The starting design is a helical minibinder of 78 residues, modelled against a bacterial restriction endonuclease.

Target: MSALRDRGIVRSSNNPVADYTETLVSRVLGLSLESQSQAGYDARGTDGTRYQIKGRRLTPHNKSTQLSALRNLALRPFDTLAAVVYATDLSVLYGALIPIEVVAELSRFSTHSNSHIFLFRRNVLEDSRVTDITAALSAP

Starting binder: MTFKELSKEVRKLARKMENEDITDKKSIKKVGKRLEKLNKTHTKLKKEDPKAVKLIKKVQDQLDEAADIFFDIEFAAQ

Predicted structure:
Amino acid sequence: MSALRDRGIVRSSNNPVADYTETLVSRVLGLSLESQSQAGYDARGTDGTRYQIKGRRLTPHNKSTQLSALRNLALRPFDTLAAVVYATDLSVLYGALIPIEVVAELSRFSTHSNSHIFLFRRNVLEDSRVTDITAALSAP
Amino acid sequence: MTFKELSKEVRKLARKMENEDITDKKSIKKVGKRLEKLNKTHTKLKKEDPKAVKLIKKVQDQLDEAADIFFDIEFAAQ
């Protein structure tokens, strides 16, 4: 993880997979990262689209594809979720752009976290409303 | 309780979950209820001092990290 910070890929050490994913997705899609704490999204495209960005790294002992907490979905804080699943070595296994409507349909609410939980399994890519960005994220 | 005290309690819970081998159903439920209580406290403090924007966000991020760890424990135990 420290090598990623040294090359400017990771913005913070608190959640290095999240920081890496924001950097990767923003670079590949040409997004502007949002620095304002009041925003309910992580980045904005040149067309004004608001992106929430989530990454999940799989490990040998935990194959869960649960993404981190999604808050206040009913308020439409973002338009599109950019989600990435990585292998243990951070190679991209798959990634998608998922409209908030699809996120809301597929997520569940947890009282423990007071938030929605979304399982980004590979079959999410089969929904015609979902854009597969795996190849774009894997390009050099 | 202050935001700083809440931050400390959230980090303590996160460390407990990372360092302890929590696998039994009763212990998982106890930790989940603790996480739920800390989230409720954050909501209360936010209502009491909504202008503390940096502290609100800092603790929210810490709670989100703790939730991620908890869900991994929950997933591993099924």

All structures and binding effects here are computed predictions, not experimental findings. The binder sits on its second and third helices. On helix 2, G32, L35, E36 and N39 gather around the target's loop residue H112, joined by F70 from helix 3. Further along that helix, F71 lies against the target's Q66, S110, S113 and I117, while the binder's D64 and D72 form salt bridges with the target's R71 and R56, respectively. Each step makes one or more substitutions in the parent sequence, the best design up to that point.

The first step is E65→D, shortening a helix 3 residue that has no steady contact with the target. Computed against the parent sequence, it is flat for binding. The aspartate finds no partner either, which probably explains the indifference, although the binder's F75 loses touch with the target's K63. The parent sequence stays.

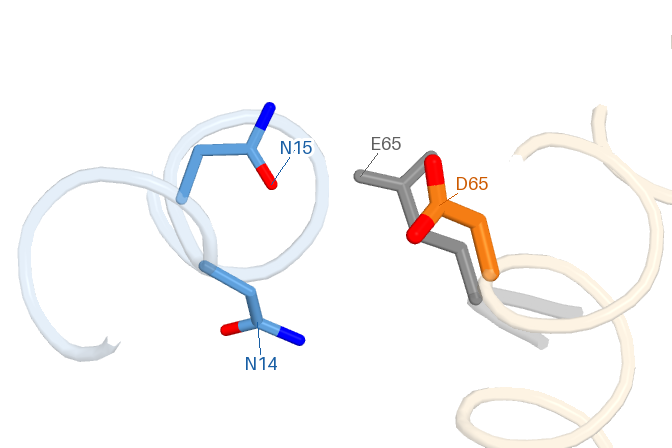
E65→D near the target's N14 and N15, with the old side chain gray, the new one orange and target residues blue. These views use one predicted model apiece and draw its polar contacts as dashes; the text goes by what most predictions agree on, which may be fewer bonds.

Next come E36→L and D72→P. The binder's E36 rests against the target's T111 and H112 and hydrogen-bonds to the histidine; D72 pairs with the target's R56 and hydrogen-bonds to its N62. The predicted interaction suffers badly, and the variant cannot be placed reliably. Both polar side chains are gone, and proline tends to disrupt helices, so either substitution could be responsible.

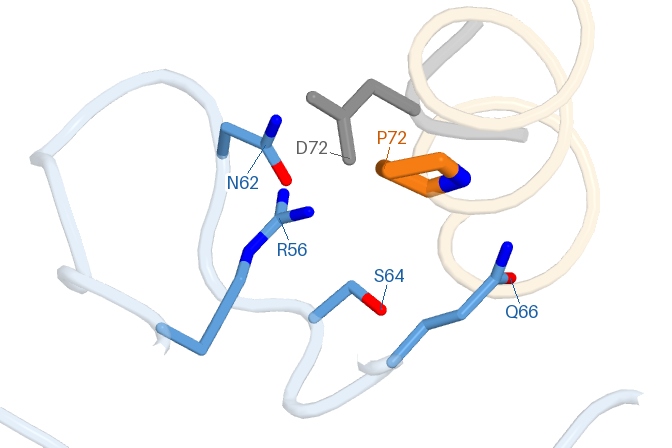
D72→P with the target's R56, N62, S64 and Q66.

E65→N and D68→E alter the free position 65 and an aspartate lying against the target's S68. Placed in the parent sequence, they shift predicted binding favorably. The binder's E68 forms a salt bridge with the target's R56 and a backbone hydrogen bond with its Q66, while N65 grazes the target's R11. The binder's D64 also gains contact with the target's A69, and F75 loses the target's K63. Glutamate's longer reach may help, but the effects are not separated. Both substitutions are carried forward.

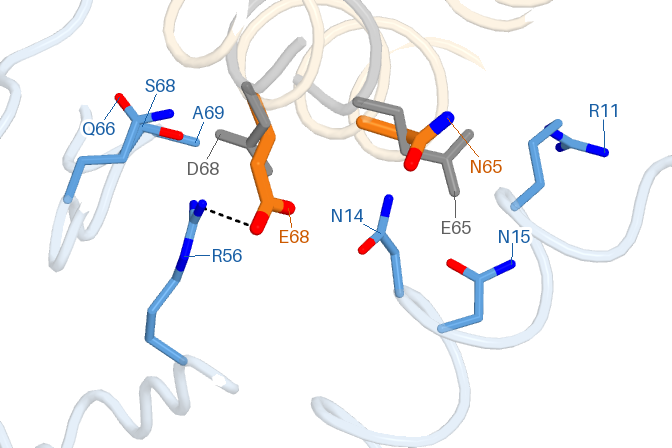
D68→E and E65→N with the target's R11, R56, Q66 and S68.

A67→S and D72→V replace an alanine that brushes the target's S113 and the aspartate now bonded to the target's R56, N62 and Q66. Against the parent sequence, the computed result is strongly negative for binding, with no trustworthy pose. Valine cannot supply those polar bonds, and its branched side chain suits a helix poorly, though the serine may contribute.

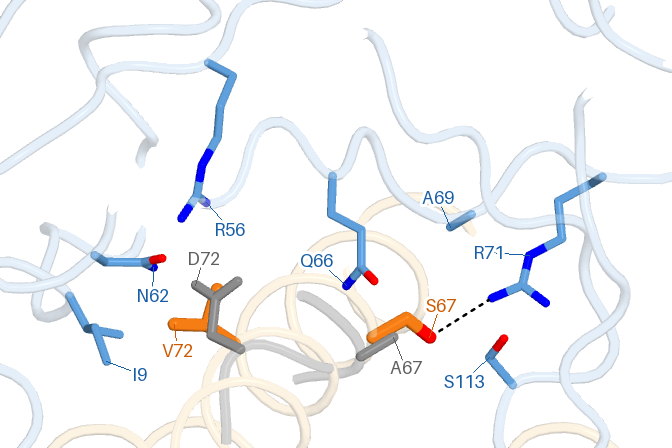
D72→V and A67→S with the target's R56, N62, Q66 and S113.

The following step pairs A67→S with D72→G, giving up the same contacts. The modelled interaction suffers, though less severely. The binder's S67 brushes the target's S113 as alanine did, and G72 keeps only a faint contact with the target's N62. Since the serine is common to both variants, glycine is better tolerated than valine here, perhaps because it loses the polar bonds without adding awkward bulk.

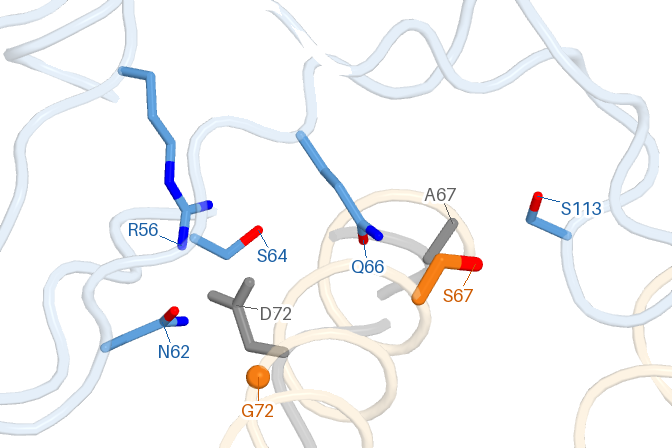
D72→G and A67→S with the target's R56, N62, Q66 and S113.

D64→W and A67→L enlarge two helix 3 residues: the aspartate that meets the target's A69 and pairs with its R71, and the alanine beside its S113. They shift predicted binding very unfavorably, leaving the binder's placement uncertain. Loss of the salt bridge and crowding are both plausible causes.

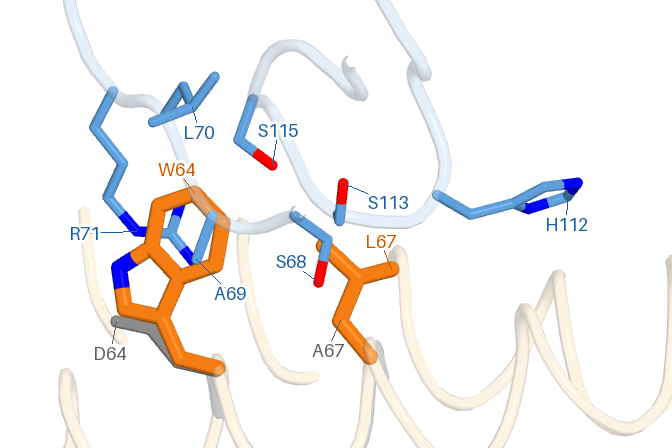
D64→W and A67→L, laid onto the parent's pose, with the target's A69, R71 and S113.

L35→F changes only the helix 2 leucine that rests on the target's H112. Computed against the parent sequence, it is strongly negative for binding. The phenylalanine touches the target's H112 and S113, but the pose moves, bringing the binder's F75 against the target's L119. The ring probably needs more room than leucine, and the added contacts do not compensate for the displacement.

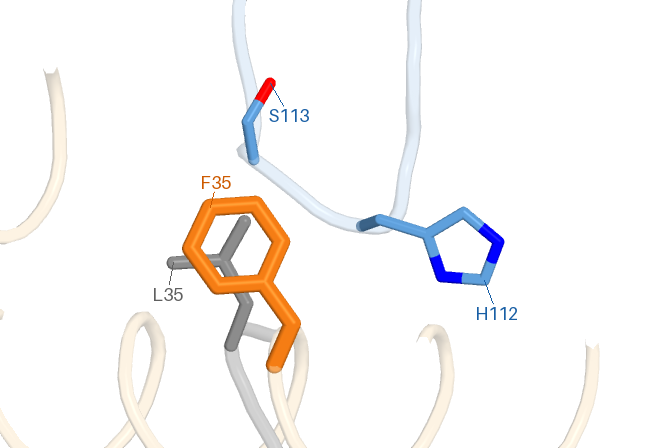
L35→F with the target's H112 and S113.

L35→N and D64→Y take away the leucine against the target's H112 and the aspartate paired with its R71. The predicted interaction suffers greatly, and no dependable arrangement emerges. Asparagine offers less nonpolar surface and tyrosine lacks the negative charge, so the loss could arise at either site.

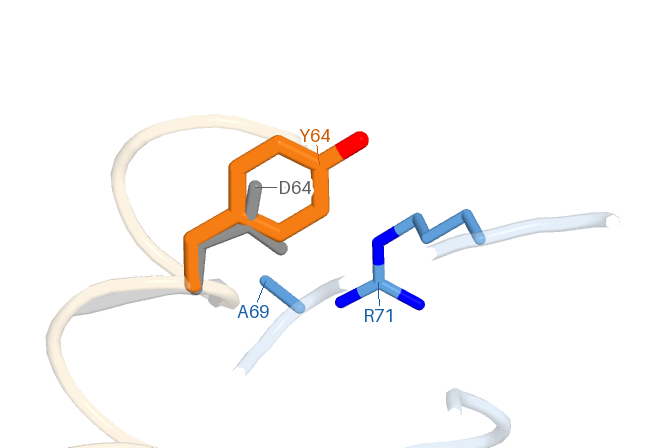
D64→Y, laid onto the parent's pose, with the target's A69 and R71.

In G32→T and K54→R, the binder's glycine makes a backbone hydrogen bond to the target's H112, while the helix 3 lysine has no steady partner. The pair shifts predicted binding sharply for the worse, and the pose becomes unreliable. Threonine may obstruct the close approach that glycine allows, although it is not tested alone.

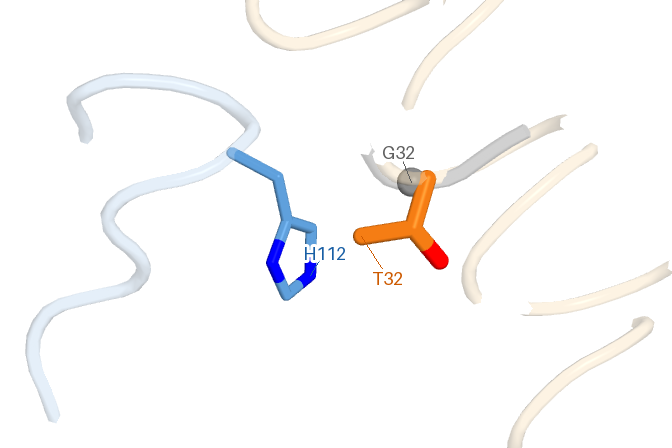
G32→T beside the target's H112.

E36→D and D64→E keep both charges, shortening the side chain against the target's T111 and H112 and lengthening the one paired with its R71. The computed outcome is strongly negative for binding relative to the parent sequence, without a credible pose. This suggests that reach matters as well as charge at one or both positions.

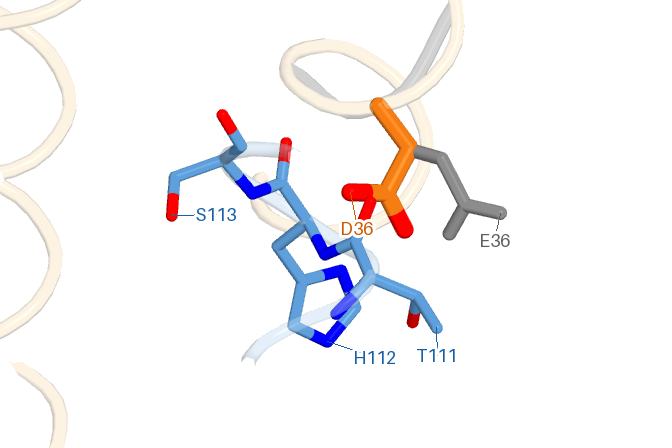
E36→D, laid onto the parent's pose, with the target's T111, H112 and S113.

L35→W and N39→I both face the target's H112. The leucine lies against it, and the asparagine hydrogen-bonds to its backbone while touching the target's S113. The modelled interaction suffers heavily, and the binder's position is left unresolved. Tryptophan may crowd the site, as phenylalanine seems to, and isoleucine's side chain cannot make the hydrogen bond.

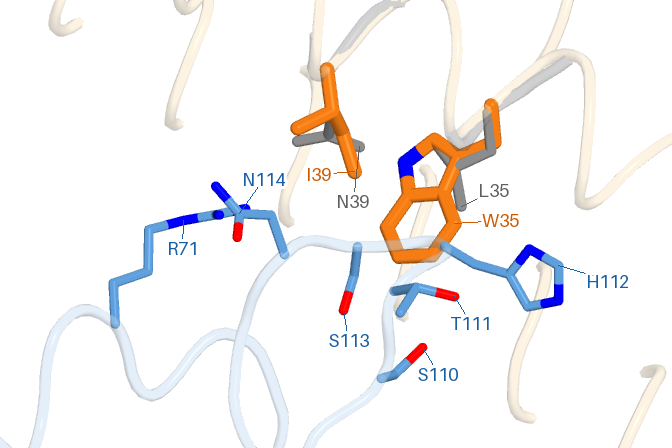
N39→I and L35→W, laid onto the parent's pose, with the target's H112, S113 and N114.

D64→S and F75→Y change the partner of the target's R71 and a ring near the end of helix 3 that rests on the target's S64. In the parent sequence, they shift predicted binding unfavorably. The tyrosine keeps the ring's contact, while the new serine hydrogen-bonds to the target's R71 in place of the salt bridge. Losing that charge pairing is the likelier cause.

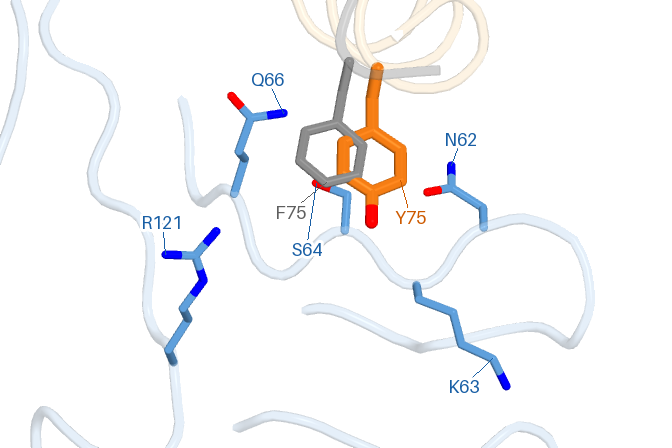
F75→Y with the target's N62, K63, S64 and Q66.

Q60→E is then combined with F75→Y, altering the helix 3 glutamine that lies against the target's R71 and, again, the ring on its S64. Computed against the parent sequence, this is positive for binding. The binder's E60 stays against the arginine, and Y75 touches the target's N62 as well as its S64. The binder's N39 gains a hydrogen bond to the target's R71 and contact with its N114. Extra negative charge near the arginine may help, though E60 forms no salt bridge and neither substitution is isolated. The result also points toward D64→S as the previous step's liability. Both substitutions join the parent sequence.

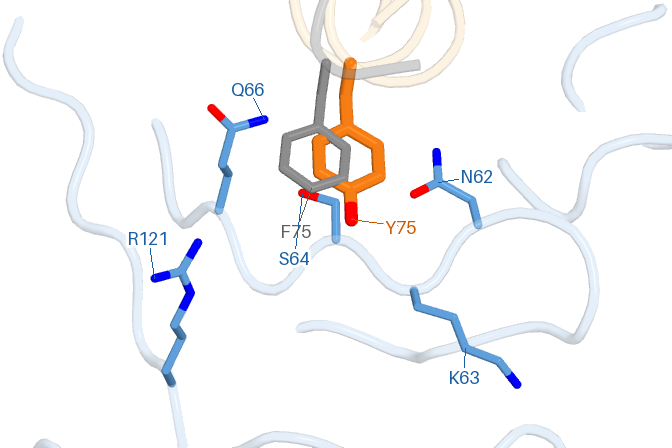
F75→Y, made alongside Q60→E, with the target's N62, K63, S64 and Q66.

D21→L and F70→L replace a loop aspartate that grazes the target's R7 and the ring against its H112. The predicted interaction suffers markedly. The binder's L21 has no steady contact, L70 hardly reaches the histidine, and F71 trades the target's S68 for its Q66. Thinner packing around the histidine is a reasonable explanation, but the lost charge at position 21 may matter too.

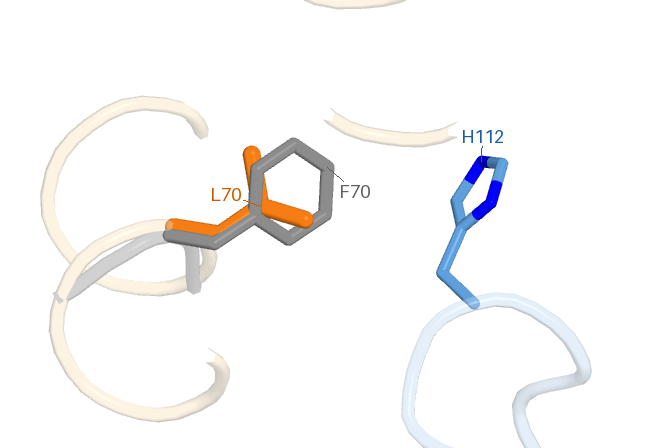
F70→L beside the target's H112.

E68→D restores the binder's original residue at a position where glutamate, in the current parent, only skims the target's N15 and S68. It shifts predicted binding favorably. The aspartate lies against the target's R11 and S68, forming a salt bridge and a backbone hydrogen bond with the arginine. The binder's E18, on helix 1, now pairs with the target's R5 and bonds to the backbone of its S13, which the binder's N65 also touches. Meanwhile, F71 loses the target's S68 and S110. The shorter side chain seems to let the binder settle against the target's N-terminal region. Aspartate did not engage R11 in the starting design, so this probably depends on the intervening substitutions. It is carried forward.

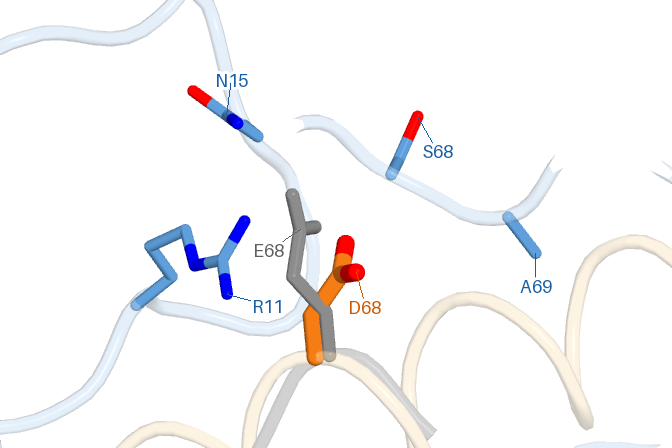
E68→D with the target's R11, N15, S68 and A69.

K57→M and D68→E replace a helix 3 lysine that brushes the target's S37 and the aspartate bonded to its R11. Against the parent sequence, the computed effect is strongly negative for binding. The binder's M57 lies against the target's S37 and Q38, E68 pairs with the target's R56 instead, and F71 regains the target's S110. However, the pose shifts, and the binder's E18 loses its bonds to the target's S2, R5 and S13. This fits a preference for aspartate in this background, although methionine may share in the loss.

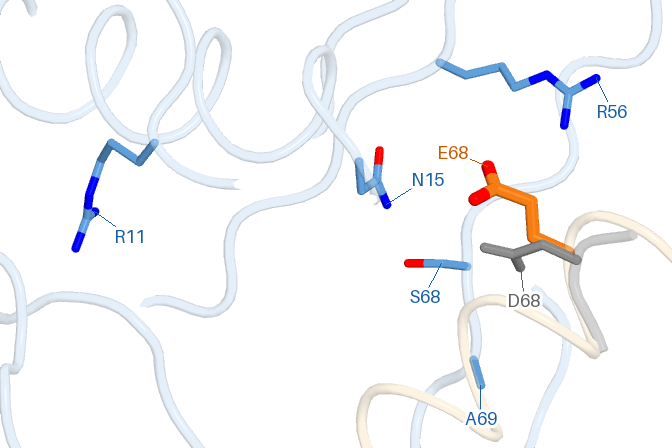
D68→E with the target's R11, R56 and S68.

The best design overall is the one produced by E68→D. It differs from the start by Q60→E, E65→N and F75→Y, has a confidently modelled interface, and is predicted to bind far better.

Final binder: MTFKELSKEVRKLARKMENEDITDKKSIKKVGKRLEKLNKTHTKLKKEDPKAVKLIKKVEDQLDNAADIFFDIEYAAQ

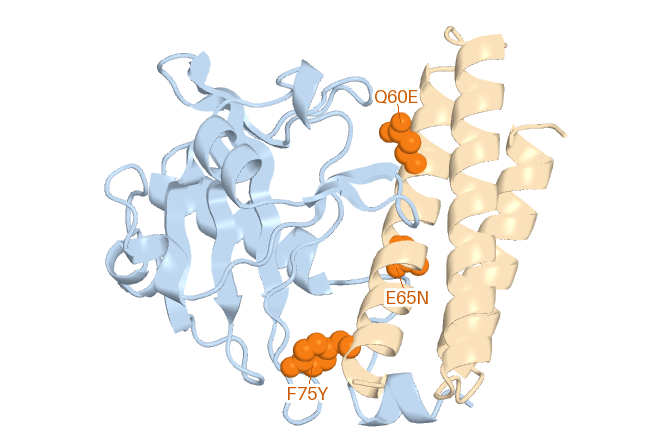
The final complex, with the target pale blue, the binder pale orange and side chains that differ from the start as orange spheres.

The predictions favor a binder that fits closely around the target's H112 and offers acidic side chains to its arginines. Around the histidine, that means keeping the binder's small G32, aliphatic L35, long E36, hydrogen-bonding N39 and aromatic F70. Only position 35 is tested alone, so the other preferences are less certain. The binder's F71, never varied, provides a ring against the target's Q66, S113 and I117.

On helix 3, the favored arrangement has D64 and E60 facing the target's R71, D68 paired with its R11, and D72 bridging its R11 and R56. Neutral N65 and aromatic Y75 suit this arrangement, and E18 extends it from helix 1 to the target's R5. The predictions argue against larger rings at binder position 35, removing the charge at 64 or 72, and probably added bulk at 32 or 67. Even swaps between aspartate and glutamate call for care at this interface, since the favored length can depend on the surrounding sequence.